A helix with alanines on its exposed face gives a binder little to hold: small methyl groups, a few polar neighbours and whatever backbone is within reach. That is the problem posed by this site on a bacterial putative pterin-4-alpha-carbinolamine dehydratase.

Target sequence: MADKGLATDTEIQAALAELPGWKRQNNSLQKTFDLKGFKAAMAFAGTVGELADRADHHPDILIQFHKVTITTSSHDKGGITDRDFRLARQIEAAAKDQMA

Starting minibinder, 85 residues: SMSKEEEIKASVEALKEVIKRAKEKGLSKKEIIKRIENFMANAPYNPALLKELIKNLGKEKAIELYRKYYGEKGEYIVKLVEKEQ

Modelled complex:
């Protein structure tokens, strides 16, 4: 699937308006998810890993007990691209199902 | 590279588009406000945003949000608006 290249500041601002709890950090998109315990956090991280493999786009995943912090960027482009937005939306959809 | 003035204008147009898309989806006023809050949490100080917020939310709510996200930086513009009418 084709990418548009680096997102502009205003494109990121608009995208984040629709991604609750995500923020821009160090040329990346980042969110910390709070799960109901370590086992749930590990399961969520596994789900994110599956999404990343299918997208061929891999975030940083940090597990700290019941919290999972996801950080995504396009390192080969030096910033945030549409791939990062798409992955974040997929992660949000998965989180909604798993945390509902 | 984009000038500060161009960035300010582009950010206002991005907010307009966020609001337009939310209205087209039939989102409630509460849901639209939430998207505006998410936008502002990730937007640097922008003196031109208050006018657009007033157009969409009314003066009282717009000032409330503007102060919440910009604090002291926004007070000069807020006071100018409060003096108008």
């Amino acid at each position: 699937m084709a990418d548009k290249g680096l997102a502009t500041d205003t494109e990121i601002q608009a995208a984040l308006a629709e991604l609750p709890g995500w923020k821009r950090q160090n040329n990346s998109l980042q969110k910390t998810f709070d799960l109901k315990g370590f086992k749930a956090a590990m399961a969520f991280a596994g789900t994110v890993g599956e999404l990343a493999d299918r997208a061929d786009h891999h975030p940083d995943i940090l597990i700290q007990f019941h919290k999972v912090t996801i950080t995504t960027s396009s390192h080969d482009k030096g910033g945030i691209t549409d791939r990062d937005f798409r992955l974040a939306r997929q992660i949000e959809a998965a989180a909604k199902d798993q945390m509902a | 590279s984009m000038s500060k003035e161009e960035e300010i204008k582009a950010s206002v147009e991005a907010l307009k588009e966020v609001i337009k898309r939310a209205k087209e989806k039939g989102l409630s006023k509460k849901e639209i406000i939430k998207r505006i809050e998410n936008f502002m949490a990730n937007a640097p100080y922008n003196p031109a945003l208050l006018k657009e917020l007033i157009k969409n939310l009314g003066k009282e709510k717009a000032i409330e949000l503007y102060r919440k996200y910009y604090g002291e930086k926004g007070e000069y513009i807020v006071k100018l608006v409060e003096k108008e009418q």

The binder's first helix offers Ser11 to target Gln13, and Val18 to target Ala14 and Ala17. Its second helix contributes Arg35, Asn38, Phe39 and Asn42, followed by Ala43 in a loop. Every structure and binding outcome here is computed, not measured. Each round mutates the current lead, initially the starting design.

## Round 1: Phe39→Val

Problem: Is binding diminished in the Phe39→Val variant?

Solution: Yes, predicted binding is greatly diminished. Phe39 lies against target Gln13, Ala14 and Ala17, whereas the valine variant has no reliable placement. Valine is probably too short to cover that patch.

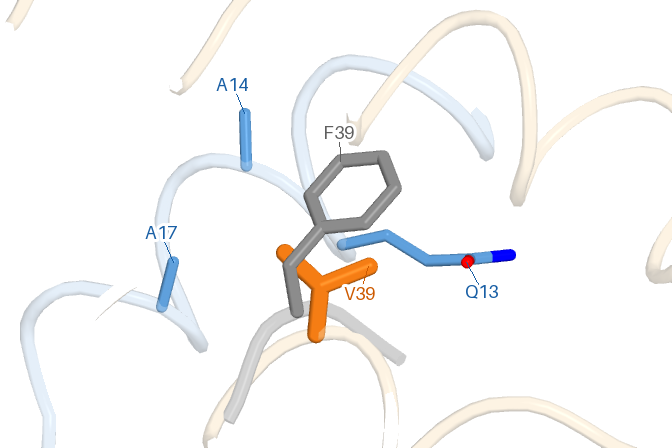
Phe39→Val, with the old side chain gray, the new one orange, and target Gln13, Ala14 and Ala17 blue. These views use one predicted model apiece and draw its polar contacts as dashes; the discussion ignores those that don't recur across predictions.

## Round 2: Asn38→Arg

Problem: Does Asn38→Arg leave binding intact?

Solution: Yes, and it improves predicted binding. Like asparagine, arginine touches target Ala17 and hydrogen-bonds to its backbone, but it also reaches Pro20 in a target loop. That reach may explain the gain, which comes despite binder Ser11 losing its hydrogen bond to target Gln13. This variant becomes the current lead.

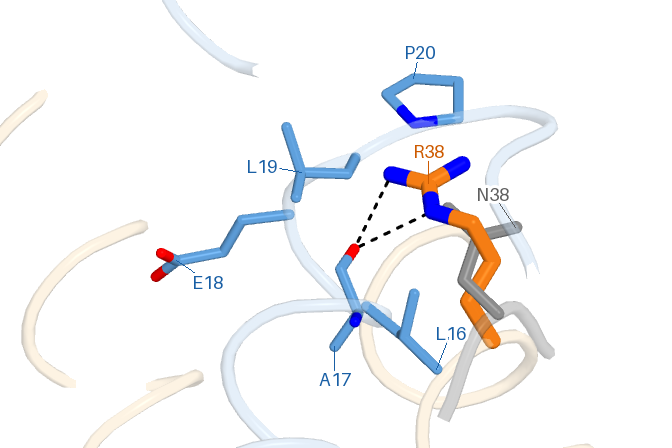
Asn38→Arg beside target Leu16 through Pro20.

## Round 3: Ala10→Glu

Problem: Would you expect Ala10→Glu to help the binder engage the target?

Solution: No, predicted engagement seems unaffected. Either residue at this first-helix position only grazes target Thr10, so the charge probably has little to act on. Ala10 stays.

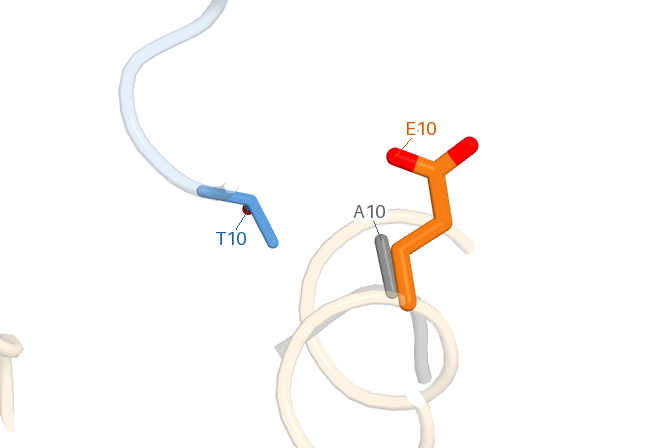
Ala10→Glu beside target Thr10.

## Round 4: Arg38→Met

Problem: Does Arg38→Met give better affinity than the current lead has?

Solution: No, predicted affinity is much poorer, and no convincing complex emerges. Methionine is long and flexible, but its side chain cannot donate arginine's hydrogen bond to the target's Ala17 backbone.

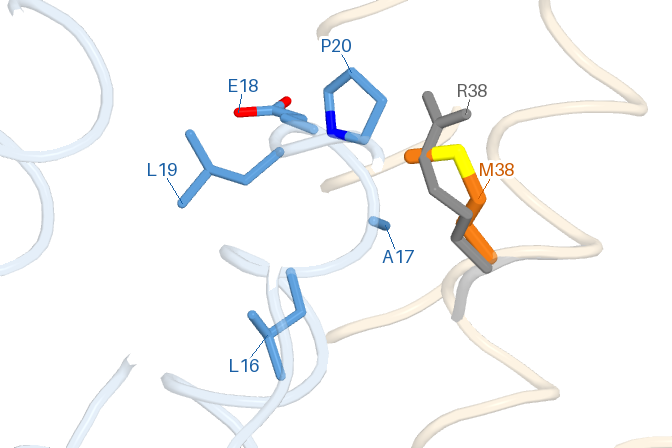
Arg38→Met beside target Leu16 through Pro20.

## Round 5: Arg38→Ala

Problem: Is it correct to say that Arg38→Ala outperforms the current lead?

Solution: No, it is predicted to underperform badly, with no dependable binding position. A lone methyl group presumably gives up both the hydrogen bond to target Ala17 and the reach to Pro20.

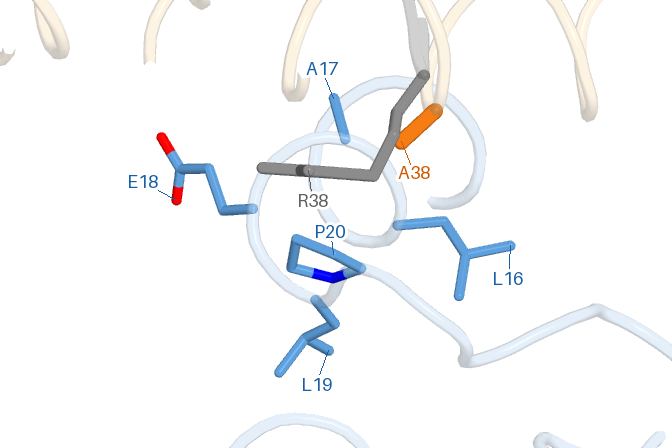
Arg38→Ala beside target Leu16 through Pro20.

## Round 6: Asn42→Val

Problem: Does Asn42→Val diminish binding?

Solution: Yes, modelled binding falls sharply. Asn42 rests on target Leu16 from the end of the binder's second helix. Valine might seem a natural partner for leucine, yet this variant cannot be placed with confidence.

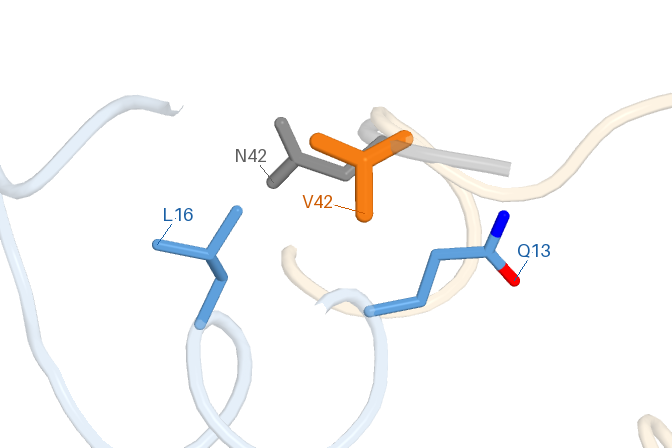
Asn42→Val beside target Gln13 and Leu16.

## Round 7: Arg38→Phe

Problem: Does binding stay intact with Arg38→Phe?

Solution: No, predicted binding is severely impaired, and the binder's placement is uncertain. An aromatic ring can stack on proline in principle, but here it apparently cannot replace the hydrogen bond to target Ala17.

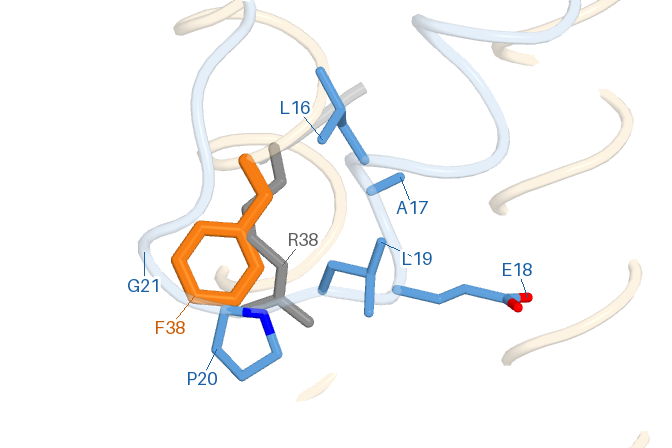
Arg38→Phe beside target Leu16 through Gly21.

## Round 8: Asn42→His

Problem: Should Asn42→His help the binder engage?

Solution: No, it is expected to hinder engagement. Histidine keeps the contact with target Leu16 and adds one with target Lys23, so the contacts alone do not explain the decline.

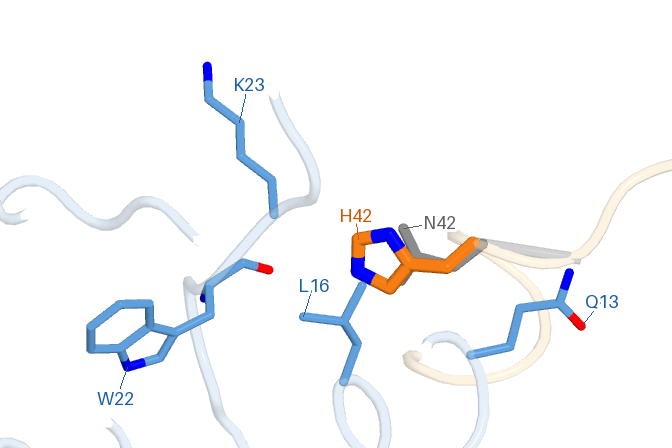
Asn42→His beside target Gln13, Leu16, Trp22 and Lys23.

## Round 9: Asn42→Met

Problem: Does Asn42→Met improve on the current lead's affinity?

Solution: No, computed affinity is far poorer, with no trustworthy arrangement of the two proteins. As with valine, a greasier partner for target Leu16 seems no substitute for the small polar amide.

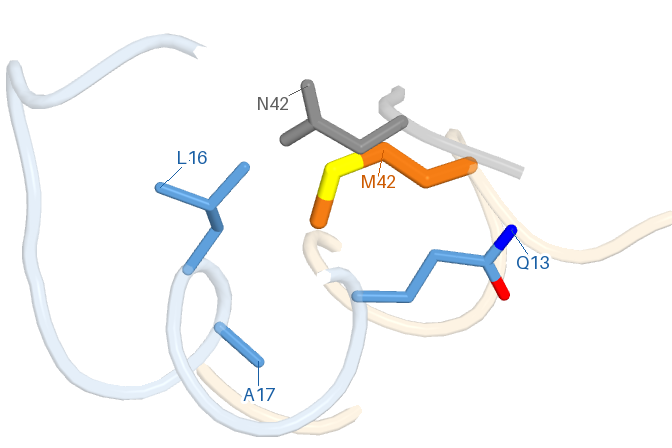
Asn42→Met beside target Gln13, Leu16 and Ala17.

## Round 10: Ala10→Lys

Problem: Is it fair to say that Ala10→Lys outperforms the current lead?

Solution: No, predicted performance is on par. Lysine, like alanine, merely brushes target Thr10. With neither charge making a clear difference, this position looks peripheral, and Ala10 stays.

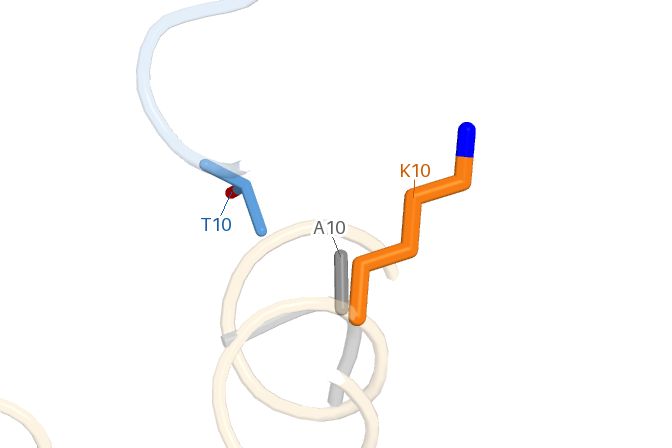
Ala10→Lys beside target Thr10.

## Round 11: Phe39→Gln

Problem: Is binding diminished with Phe39→Gln?

Solution: Yes, predicted binding drops steeply, and no well-defined complex appears. A flexible polar amide is probably a poor replacement for the ring covering the methyl groups of target Ala14 and Ala17.

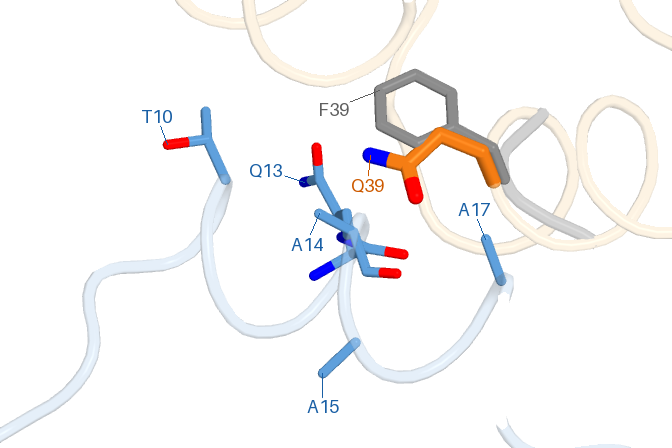
Phe39→Gln, overlaid on the earlier design's pose, with target Thr10, Gln13, Ala14, Ala15 and Ala17.

## Round 12: Phe39→Ile

Problem: Does Phe39→Ile preserve binding?

Solution: No, it greatly impairs modelled binding. Isoleucine keeps target Ala17 but loses Gln13 and Ala14. Elsewhere, binder Ala10 meets target Asp9, binder Ala14 meets target Gln13 and Ala14, and binder Asn42 leaves target Leu16. The interface appears to shift, suggesting that hydrophobicity without the ring's shape is insufficient.

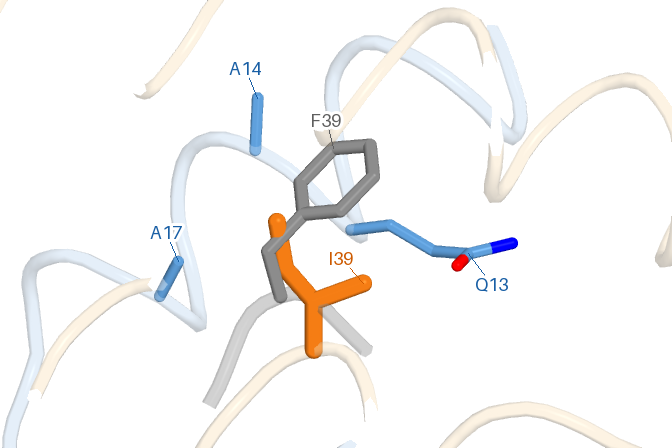
Phe39→Ile beside target Gln13, Ala14 and Ala17.

## Round 13: Ala43→Gly

Problem: Would you expect Ala43→Gly to help engagement?

Solution: Yes, it is predicted to help greatly. In the loop after the binder's second helix, alanine presses against target Gln13, while glycine hardly touches it. Gln13 now hydrogen-bonds to the backbone of binder Phe39 and regains its bond to binder Ser11. Removing the methyl group may give Gln13 room, or glycine's flexibility may let the backbone adjust. The current lead now carries Arg38 and Gly43.

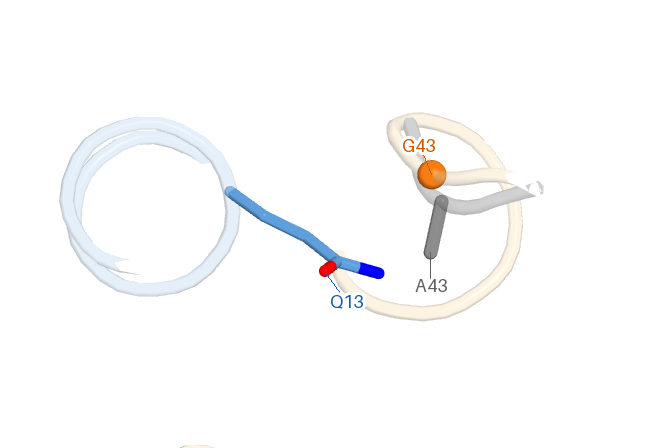
Ala43→Gly beside target Gln13.

## Round 14: Arg38→Ala

Problem: With Gly43 present, does Arg38→Ala give better affinity than the current lead has?

Solution: No, predicted affinity is far poorer. Alanine still touches target Ala17, but the backbone hydrogen bond and the Pro20 contact are gone. Gly43 apparently does not make arginine dispensable.

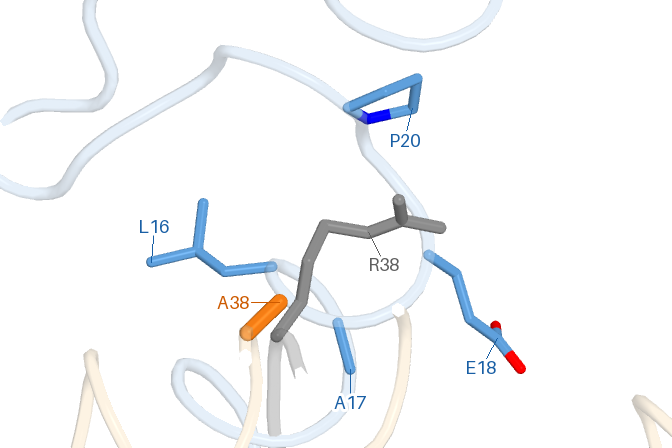
Arg38→Ala beside target Leu16, Ala17, Glu18 and Pro20.

## Round 15: Asn42→Phe

Problem: Is it true that Asn42→Phe outperforms the current lead?

Solution: No, it underperforms by a wide margin in the prediction. The ring retains contact with target Leu16, but binder Ser11 loses its hydrogen bond to target Gln13. The added bulk may disturb the neighbouring fit.

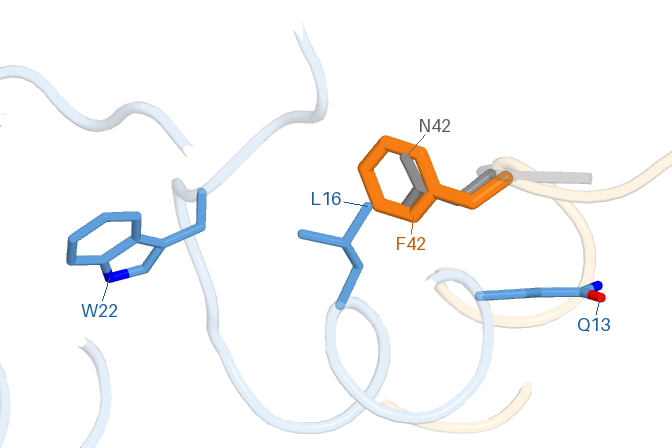
Asn42→Phe beside target Gln13, Leu16 and Trp22.

## Round 16: Phe39→His

Problem: Is binding diminished in the Phe39→His variant?

Solution: Yes, computed binding is much weaker. Histidine touches target Gln13 but loses Ala14 and Ala17, and Gln13's hydrogen bonds to binder Ser11 and the position 39 backbone disappear. Binder Asn42 leaves target Leu16, while binder Met2 meets target Asp9 and binder Ala14 meets target Thr10 and Gln13. A smaller, polar ring seems unable to hold the binder in place.

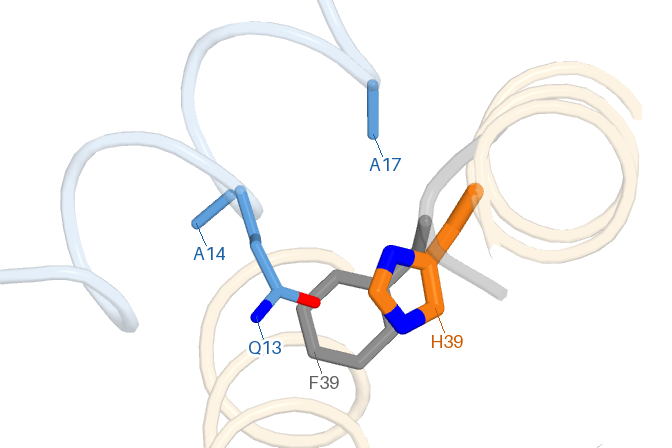
Phe39→His beside target Gln13, Ala14 and Ala17.

## Round 17: Arg38→Ile

Problem: Does Arg38→Ile leave binding intact?

Solution: No, predicted binding suffers heavily. Isoleucine sits against target Leu16 and Ala17, without the backbone hydrogen bond or Pro20 contact. Target Glu18 gains a contact with binder Val18 but loses its salt bridge to binder Arg35. The new packing apparently cannot repay those losses.

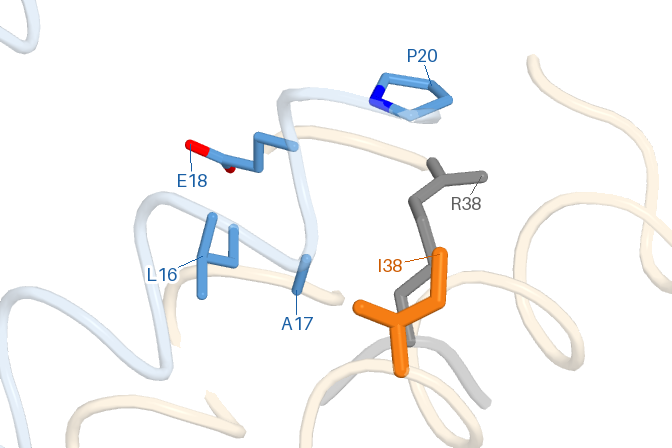
Arg38→Ile beside target Leu16, Ala17, Glu18 and Pro20.

## Round 18: Asn42→Lys

Problem: Would Asn42→Lys help the binder engage?

Solution: No, it is expected to hinder engagement severely, leaving no credible bound arrangement. A long, charged side chain may fit poorly where compact asparagine meets target Leu16.

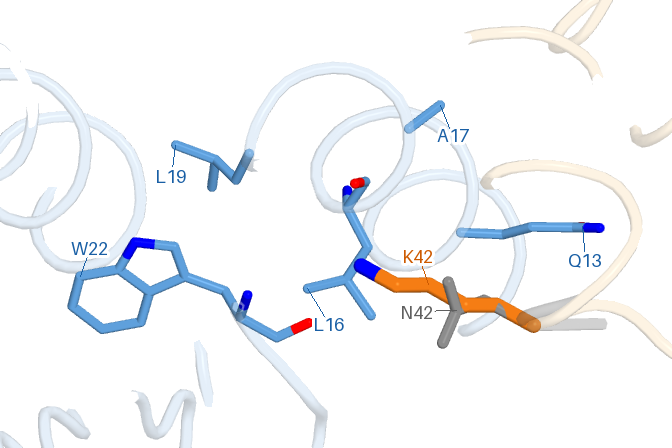
Asn42→Lys, overlaid on the earlier design's pose, with target Gln13, Leu16, Ala17, Leu19 and Trp22.

## What this target wants

The best design comes from round 13. It carries Asn38→Arg and Ala43→Gly, has a confidently modelled interface, and is predicted to bind far better than the starting design.

Final sequence: SMSKEEEIKASVEALKEVIKRAKEKGLSKKEIIKRIERFMANGPYNPALLKELIKNLGKEKAIELYRKYYGEKGEYIVKLVEKEQ

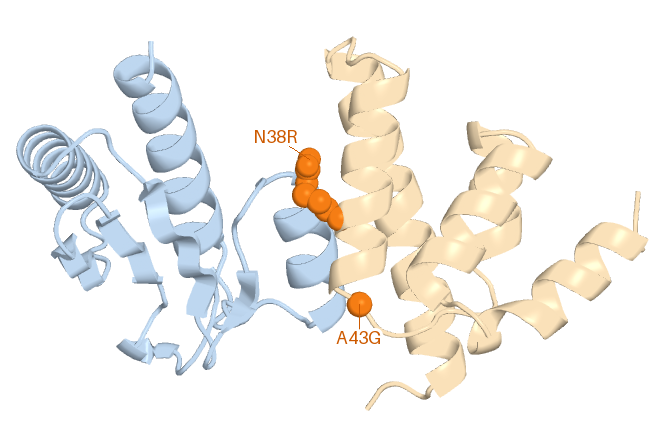
The final complex, with the target pale blue, the binder pale orange, and the Asn38→Arg and Ala43→Gly changes as orange spheres.

The predictions favor an interface carried by binder positions 38, 39 and 42. Position 38 wants a hydrogen-bond donor for the target's Ala17 backbone, preferably arginine, which also reaches Pro20. Position 39 wants phenylalanine's broad nonpolar ring over target Gln13, Ala14 and Ala17. Position 42 does best with small, polar asparagine against target Leu16, although the contacts do not fully explain why.

Around that core, the predictions favor glycine at binder position 43, with target Gln13 bonded to binder Ser11 and the Phe39 backbone. In the final model, binder Val18 also covers the target's alanines, and binder Arg21 and Arg35 form salt bridges with target Glu18, though no mutation tests those three positions.

Charge at binder position 10 makes little predicted difference. The changes to avoid are nonpolar residues at 38, smaller or more polar ones at 39, and branched, bulkier or longer ones at 42.